This site on a RidA family protein from Microbacterium posed the problem of gripping a surface made entirely of loops. Acidic and small polar side chains lay beside aromatic rings, valines and a proline, so a binder had to cover the nonpolar patches while offering hydrogen bonds to the polar groups it shielded from water.

Target sequence: MDIDIIAPDHESPEEGSFSPAMRAGGWVFTSGQVGERTNGTVPESFPDEVELALDNLESVLAAAGSDLAHVMRIEVILADMSDFAAMNEVYRKRMSAPRPARYTHGSALAPGYRVEFVATAVVVD

Starting binder, a nanobody of 115 residues: EVQLVESGGGLVQTGDSLRLSCAASGSTVSGYNMAWFRQAPGKQRELVARVSYLGDTDYADFAKVRFTISRDTAKQTVYLQMSSLRPEDTAVYYCAVHNRDEGYWGQGTQVTVSS

In silico complex, binder last:
């Protein structure tokens, strides 16, 4: 089984501990995607941070030959669970029905991020 | 591992200026964002300002006009210049160094602004 390492063209080279995504057997597994601009800044408003995190997820999926419509499972991590409703409002606009299986929980994120998405998707033929 | 040491806090009067410094050691931080957060008693820690590894800046609304963040990559140091200080700026100010995956915090420096 061939395993492909996936990184979008615009991502900086990483000396890090992870790949942006991995693809094998028609399946795509993304790393956690946060609402960070390519220049390292984060939107001031939380809804805009959620939008950007989904944009970044979409970019990684596209590099892997997938898209948001082909996400099977999504994990949502919120720095503060009181933000669930605001996250969900943006999420429902961006994710078309039928939406993926979802798991949402609260946990500490790296400093200054309020939302993170992790996706398992299938490649689009 | 990265260690962060904040300095420059203290007791000041309303309207005063103050400059905070945070020096990073243990590992190079040139590829990390550097940030200042603050926490007042009984409140959650909140972002004050961030400077990315590319030098671009973010500010909280309350900080946009009165505070300036900068970094000196060669010294592995981030600064927060605070002006026109108000009693509501009273808090412990924490330095943070982070990327998307990990982060390190300093021990904090107290800033107290009397009326």
């Amino acid at each position: 089984m061939d395993i492909d390492i996936i990184a979008p063209d615009h991502e900086s080279p990483e000396e890090g501990s992870f790949s942006p995504a991995m693809r094998a057997g028609g399946w795509v597994f993304t790393s956690g995607q946060v609402g960070e601009r390519t220049n390292g800044t984060v939107p001031e408003s939380f809804p805009d941070e959620v939008e950007l995190a989904l944009d970044n997820l979409e970019s990684v999926l596209a590099a892997a030959g997938s898209d948001l419509a082909h996400v099977m499972r999504i994990e949502v991590i919120l720095a503060d669970m009181s933000d669930f409703a605001a996250m969900n409002e943006v999420y429902r606009k961006r994710m078309s029905a039928p939406r993926p299986a979802r798991y949402t929980h609260g946990s500490a994120l790296a400093p200054g991020y309020r939302v993170e998405f992790v996706a398992t998707a299938v490649v689009v033929d | 591992e990265v260690q962060l040491v904040e300095s420059g806090g203290g007791l000041v009067q309303t309207g005063d200026s103050l400059r905070l410094s945070c020096a990073a050691s243990g590992s190079t931080v040139s590829g990390y964002n550097m940030a200042w957060f603050r926490q007042a008693p009984g409140k959650q820690r909140e972002l004050v300002a961030r400077v990315s590894y590319l030098g671009d800046t973010d500010y909280a609304d309350f900080a946009k006009v009165r505070f300036t963040i900068s970094r000196d990559t060669a010294k592995q140091t981030v600064y927060l210049q605070m002006s026109s200080l108000r009693p509501e700026d009273t808090a412990v100010y924490y330095c943070a160094v982070h990327n998307r995956d990990e982060g390190y915090w300093g021990q904090g420096t107290q800033v107290t602004v009397s009326s």

All structures and effects on binding described here were computed, and none was measured in a laboratory. Residues are numbered sequentially along each chain, without an antibody numbering scheme. Each mutant was made from the running best, initially the starting nanobody, and compared with it.

## Mutant 1: Y59W + E102Y

The binder's Y59, in CDR2, grazed target E44, while E102 in CDR3 lay at the edge of target A110 and P111. For Y59W + E102Y, the model expected binding to fall sharply. No reliable pose emerged, so contacts could not explain why changing such peripheral residues cost so much.

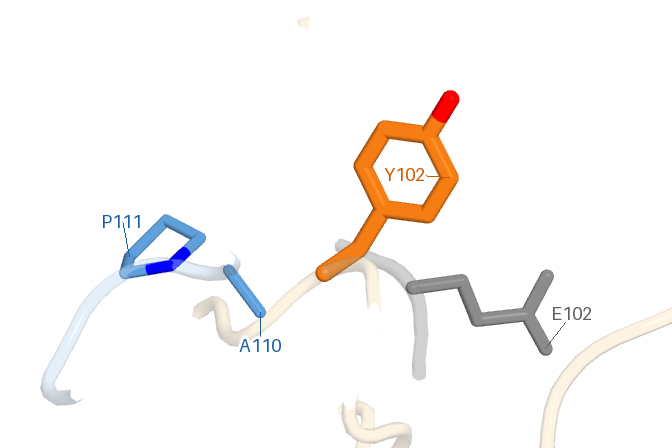
E102Y near target A110 and P111, with the old side chain gray, the new one orange and target residues blue. Dashes in these pictures mark polar contacts in a single prediction; a bond that most other predictions lack is treated as absent in the text.

## Mutant 2: R50K + Y59M

In CDR2, R50 rested against target V42, and Y59 made its glancing contact with target E44. Applied to this binder, R50K + Y59M was predicted to be highly detrimental to binding. The complex could not be modelled with confidence. Lysine kept the positive charge, so the loss may have involved arginine's shape, the tyrosine ring or both.

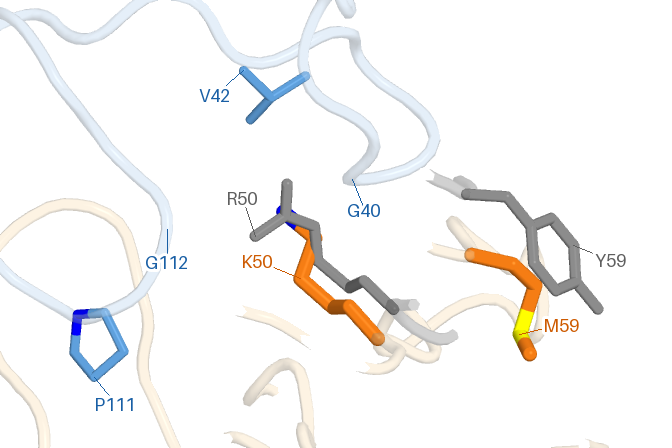
R50K + Y59M with target G40, V42, P111 and G112.

## Mutant 3: D56L + N99Y

D56 in CDR2 lay against target N39, and N99 in CDR3 only brushed target A110 and Y113. With D56L + N99Y, the modelled association seemed to deteriorate severely. Both replacements put larger, more hydrophobic groups in place of small polar ones, but without a dependable pose the cause remained open.

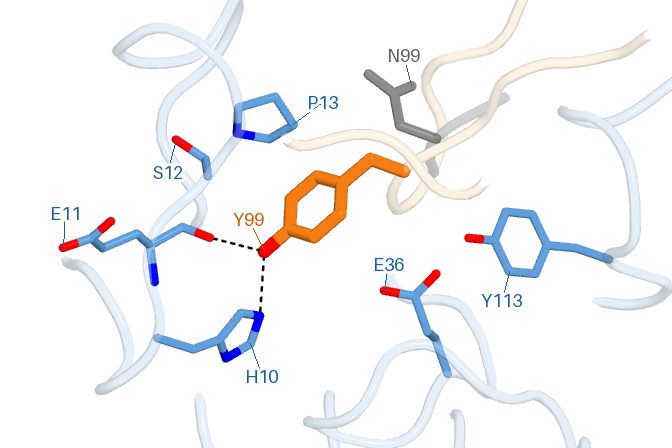
N99Y with target H10 to P13, E36 and Y113.

## Mutant 4: S52Y + L54T

The binder's S52 hydrogen-bonded to the backbone of target N39 and sat against G40, while its CDR2 neighbor L54 also leaned on N39. S52Y + L54T left predicted affinity greatly diminished versus the running best. The model found no convincing placement. A tyrosine may not have fitted where serine approached the backbone so closely, although L54T could also have been responsible.

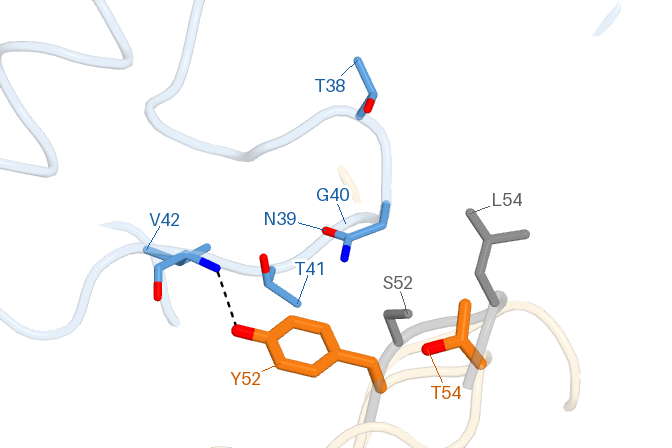
S52Y + L54T beside the target loop from T38 to V42.

## Mutant 5: N33H + T57A

N33 in CDR1 formed a hydrogen bond with target E36, and T57 in CDR2 skimmed target T41. For N33H + T57A, the model expected binding to rise, and this mutant became the running best.

H33 kept the hydrogen bond and also packed against target E36 and G40, whereas A57 stayed marginal. Elsewhere, binder R100 gained a hydrogen bond to the backbone of target G32. The histidine ring plausibly filled more space while preserving the polar link, though neither replacement was tested alone.

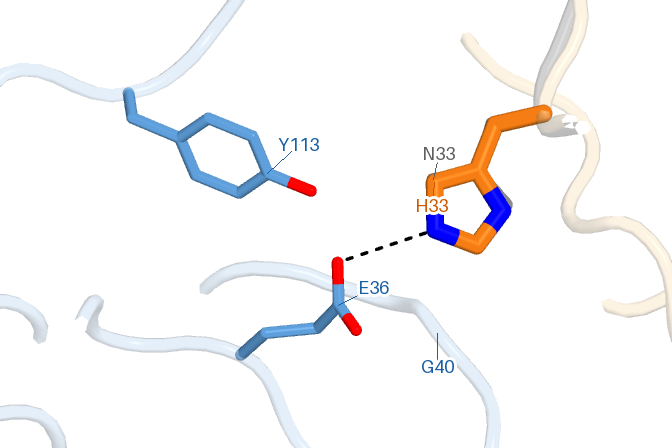
N33H with target E36, G40 and Y113.

## Mutant 6: S52E + R100P

Binder S52 held the backbone of target N39 and touched G40. In CDR3, R100 formed a salt bridge with target E11, hydrogen-bonded to Q33 and the G32 backbone, and lay against F18, V34 and Y113. S52E + R100P was predicted to be very harmful to binding. No trustworthy pose resulted. Glutamate may have crowded the target loop, or proline may have distorted CDR3.

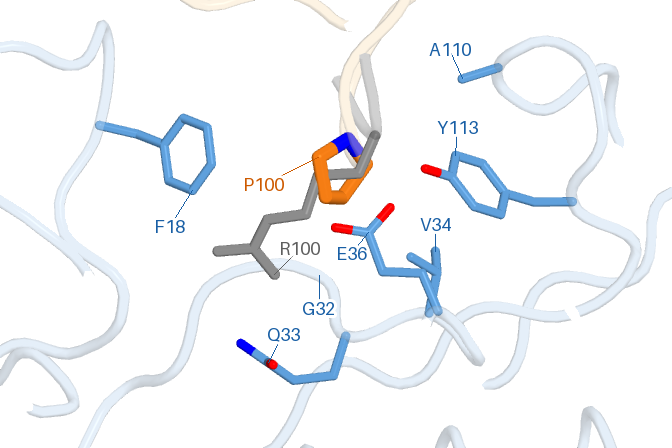
R100P amid target F18, G32, Q33, V34 and Y113.

## Mutant 7: D56S + R100W

Binder D56 touched target N39, and R100 combined its polar links with packing against target F18, V34 and Y113. With D56S + R100W, the computed association appeared to weaken greatly. S56 still touched N39, and W100 kept the packing without the salt bridge or hydrogen bonds. The rigid indole may have suited this space poorly, or the loss of aspartate may have mattered more than its contacts suggested.

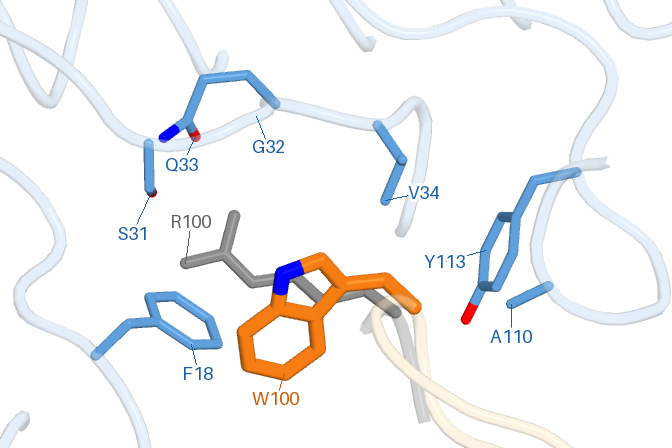
R100W with target F18, V34, Y113 and nearby residues.

## Mutant 8: R50P + Y59W

The binder's R50 met target V42, while Y59 scarcely reached target E44. After R50P + Y59W, predicted affinity stood far below that of the running best. The binder had no reliable position on the target. Proline, which lacks a backbone NH, could have disturbed the strand leading into CDR2, but Y59W had also been part of the unfavorable mutant 1.

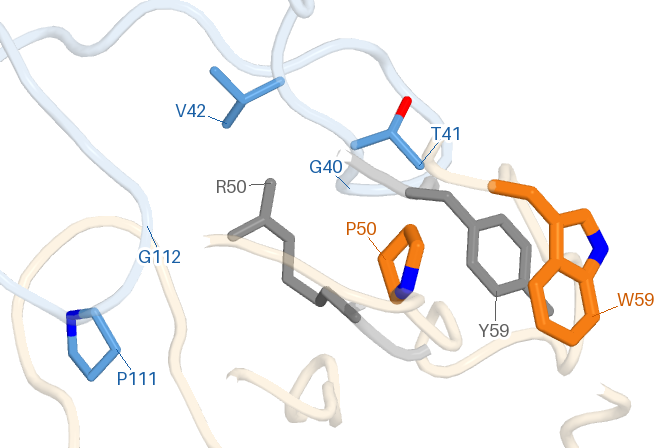
R50P + Y59W with target G40 to V42, P111 and G112.

## Mutant 9: D58S + R100Q

D58 in CDR2 packed against target T41 and hydrogen-bonded to the V42 backbone, while binder R100 reached target E11 and the patch around V34. For D58S + R100Q, the model expected binding to fall.

S58 retained the T41 contact but lost the hydrogen bond, and binder R50 came away from V42. Q100 kept arginine's packing and its bond to target G32, without the links to E11 and Q33. A looser hold on V42 was one plausible cause.

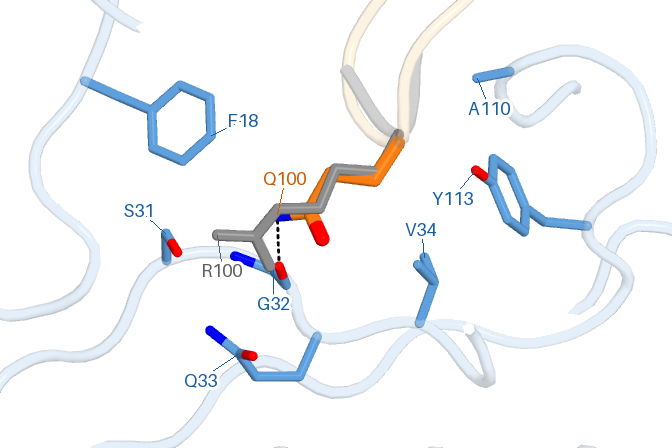
R100Q with target F18, G32, Q33, V34 and Y113.

## Mutant 10: A57I + D101K

Binder A57 lightly touched target T41, and D101 in CDR3 rested on target F18. Applied to the running best, A57I + D101K was predicted to be detrimental to binding.

I57 made no persistent contact. K101 kept F18, packed against and hydrogen-bonded to the target G32 backbone, and formed a salt bridge with target E116. Meanwhile binder R100 lost its F18 contact and G32 bond and gained packing against target E36. Lysine's gains may thus have come at its neighbor's expense, though isoleucine could have contributed to the decline.

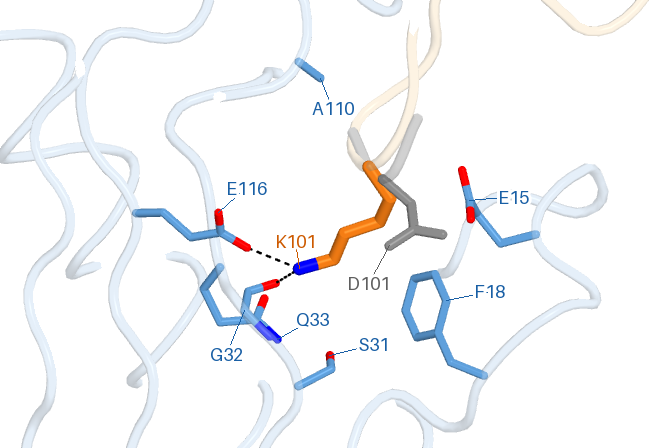
D101K with target F18, G32, E116 and nearby residues.

## Mutant 11: D58H + D101R

The binder's D58 engaged target T41 and the V42 backbone, and D101 touched target F18. With D58H + D101R, the predicted association seemed to deteriorate steeply. There was no credible pose to inspect. Both replacements removed a negative charge and added bulk, and either change might have been poorly tolerated.

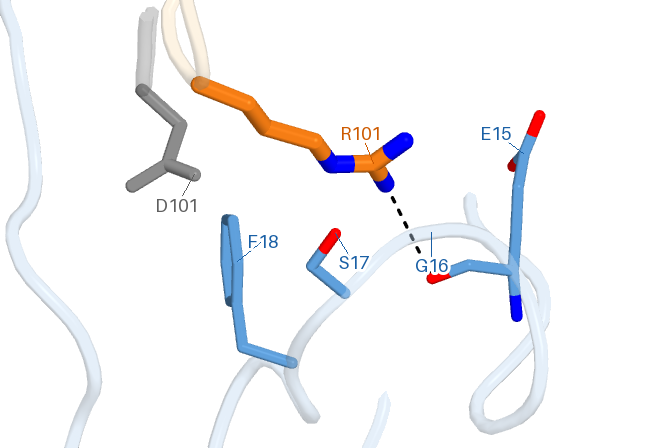
D101R beside target E15, G16, S17 and F18.

## Mutant 12: D58G + D101S

The same binder aspartates, D58 against target T41 and V42 and D101 against target F18, were exchanged for smaller residues. D58G + D101S left modelled affinity diminished versus the running best.

S101 still touched F18, but G58 had no lasting contact. Binder R50 left V42 and hydrogen-bonded to the backbone of target P111, while binder S52 and L54 lost their packing against target G40 and N39, respectively. This suggested that D58 helped seat CDR2 as a whole.

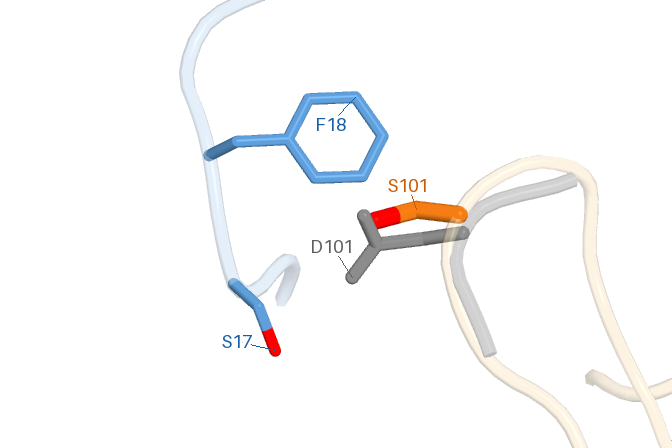
D101S next to target S17 and F18.

## Mutant 13: Y59R + H98I

H98 in CDR3 hydrogen-bonded to the backbone of target P111 and nestled against P111 and Y113, while binder Y59 grazed target E44. For Y59R + H98I, the model expected a large fall in binding.

R59 had no stable partner, and I98 kept only the P111 packing. Binder F37, R50 and A96 lost contact with target G112, V42 and P111, respectively. Isoleucine's side chain cannot hydrogen-bond, which may have loosened this region, though the effect of losing Y59 could not be separated.

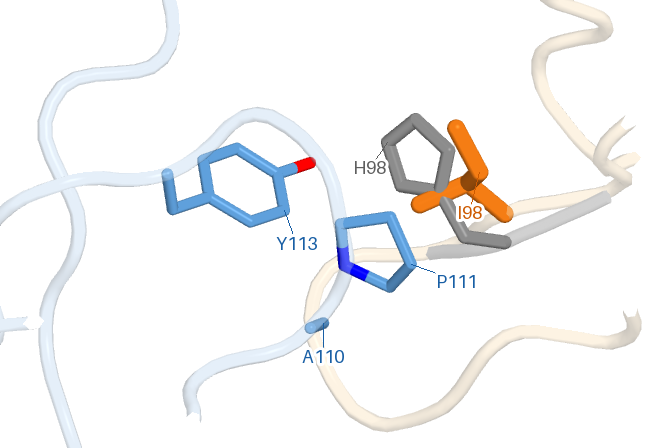
H98I with target A110, P111 and Y113.

## Mutant 14: D58M + E102Q

Binder D58 contacted target T41 and the V42 backbone, whereas E102 only skirted target A110 and P111. D58M + E102Q was predicted to be strongly detrimental to binding. Q102 remained peripheral. M58 packed against T41 and V42 without the hydrogen bond, and binder R50 again lost V42. Nonpolar contact was apparently a poor substitute for the carboxylate, although E102Q may have shared the blame.

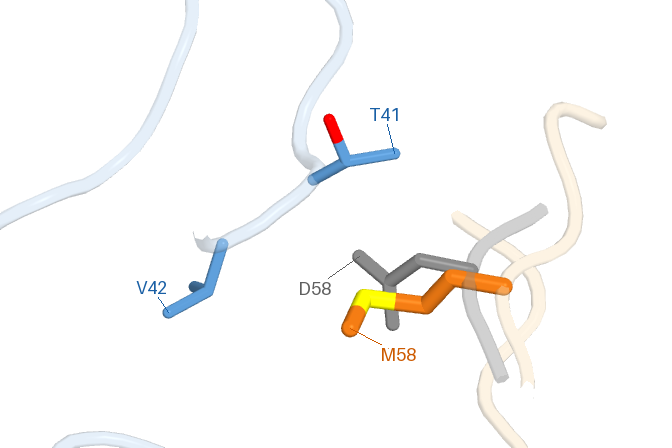
D58M beside target T41 and V42.

## Mutant 15: R100M + D101E

Binder R100 had polar links to target E11, G32 and Q33 and lay against F18, V34 and Y113, while binder D101 also touched F18. With R100M + D101E, the modelled association seemed to improve, and this mutant became the running best.

M100 packed against target V34 and E36, and E101 kept the F18 contact. Arginine's polar links were therefore dispensable in this pairing, so their loss alone was an unlikely explanation for earlier declines. The contacts did not account for the gain. A flexible, uncharged methionine may have been cheaper to bury, or the longer acid may have fitted better.

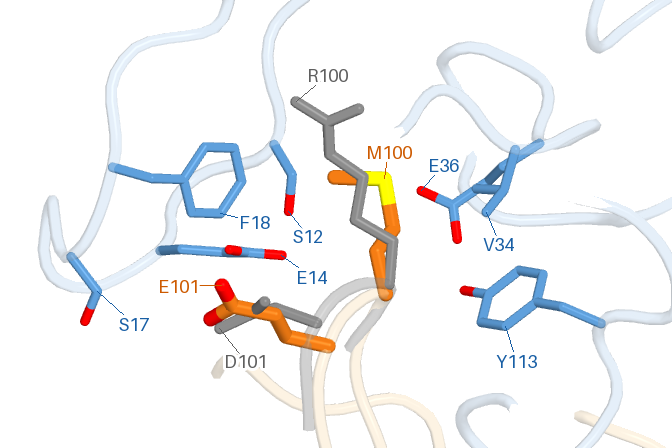
R100M + D101E with target F18, V34, E36 and nearby residues.

## Mutant 16: L54Y + N99W

The binder's L54 leaned on target N39, and N99 sat at the fringe of target A110 and Y113. After L54Y + N99W, predicted affinity was much lower than that of the running best, which was kept. No pose was firm enough to show why, though either aromatic side chain might have crowded the interface.

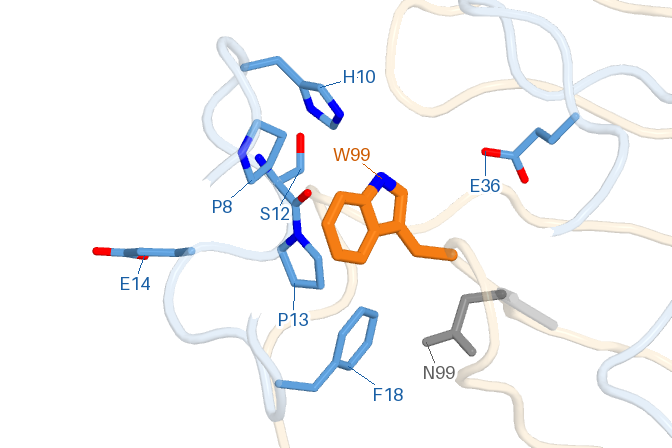
N99W with target P8, H10, S12 to E14, F18 and E36.

## The best design and what the target favored

The best design was mutant 15, carrying N33H + T57A + R100M + D101E. It was predicted to bind far better than the starting nanobody, although its interface was modelled with only moderate confidence.

Final sequence: EVQLVESGGGLVQTGDSLRLSCAASGSTVSGYHMAWFRQAPGKQRELVARVSYLGDADYADFAKVRFTISRDTAKQTVYLQMSSLRPEDTAVYYCAVHNMEEGYWGQGTQVTVSS

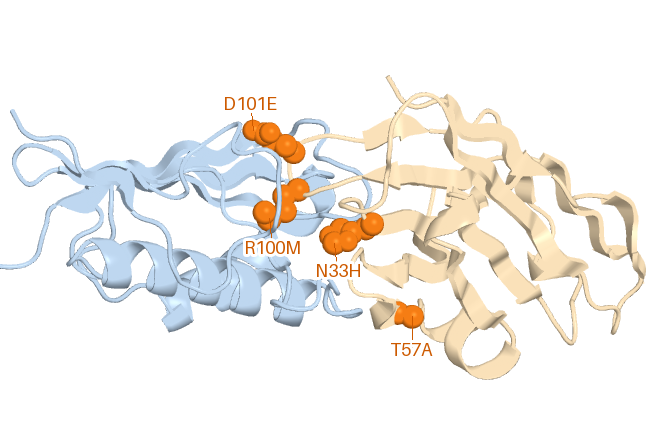
The whole final complex, with the target pale blue, the binder pale orange and side chains that differ from the start as orange spheres.

The predictions favored a close polar fit to the target loop from N39 to V42. On the binder, that meant a small hydrogen-bonding serine at 52 and an aspartate at 58, both engaging target backbone, with R50, L54 and D56 packed alongside. Around target P111 to Y113, they favored the nonpolar surfaces of binder F37, A96 and W105, which were never varied, together with H98, whose ring both packed and hydrogen-bonded. Near target E36, V34 and F18, the preferred binder combination was a polar ring at 33, a flexible nonpolar chain at 100 and an acid at 101.

The predictions disfavored every mutant that replaced binder D58 or removed the negative charge at 101, as well as those with proline at 50 or 100, larger residues at 52 or aromatics at 99. They also disfavored every mutant that replaced Y59 or E102, so slight contact with the target did not mark a position as safe to change. Because all replacements came in pairs, each preference for a single position remained an inference.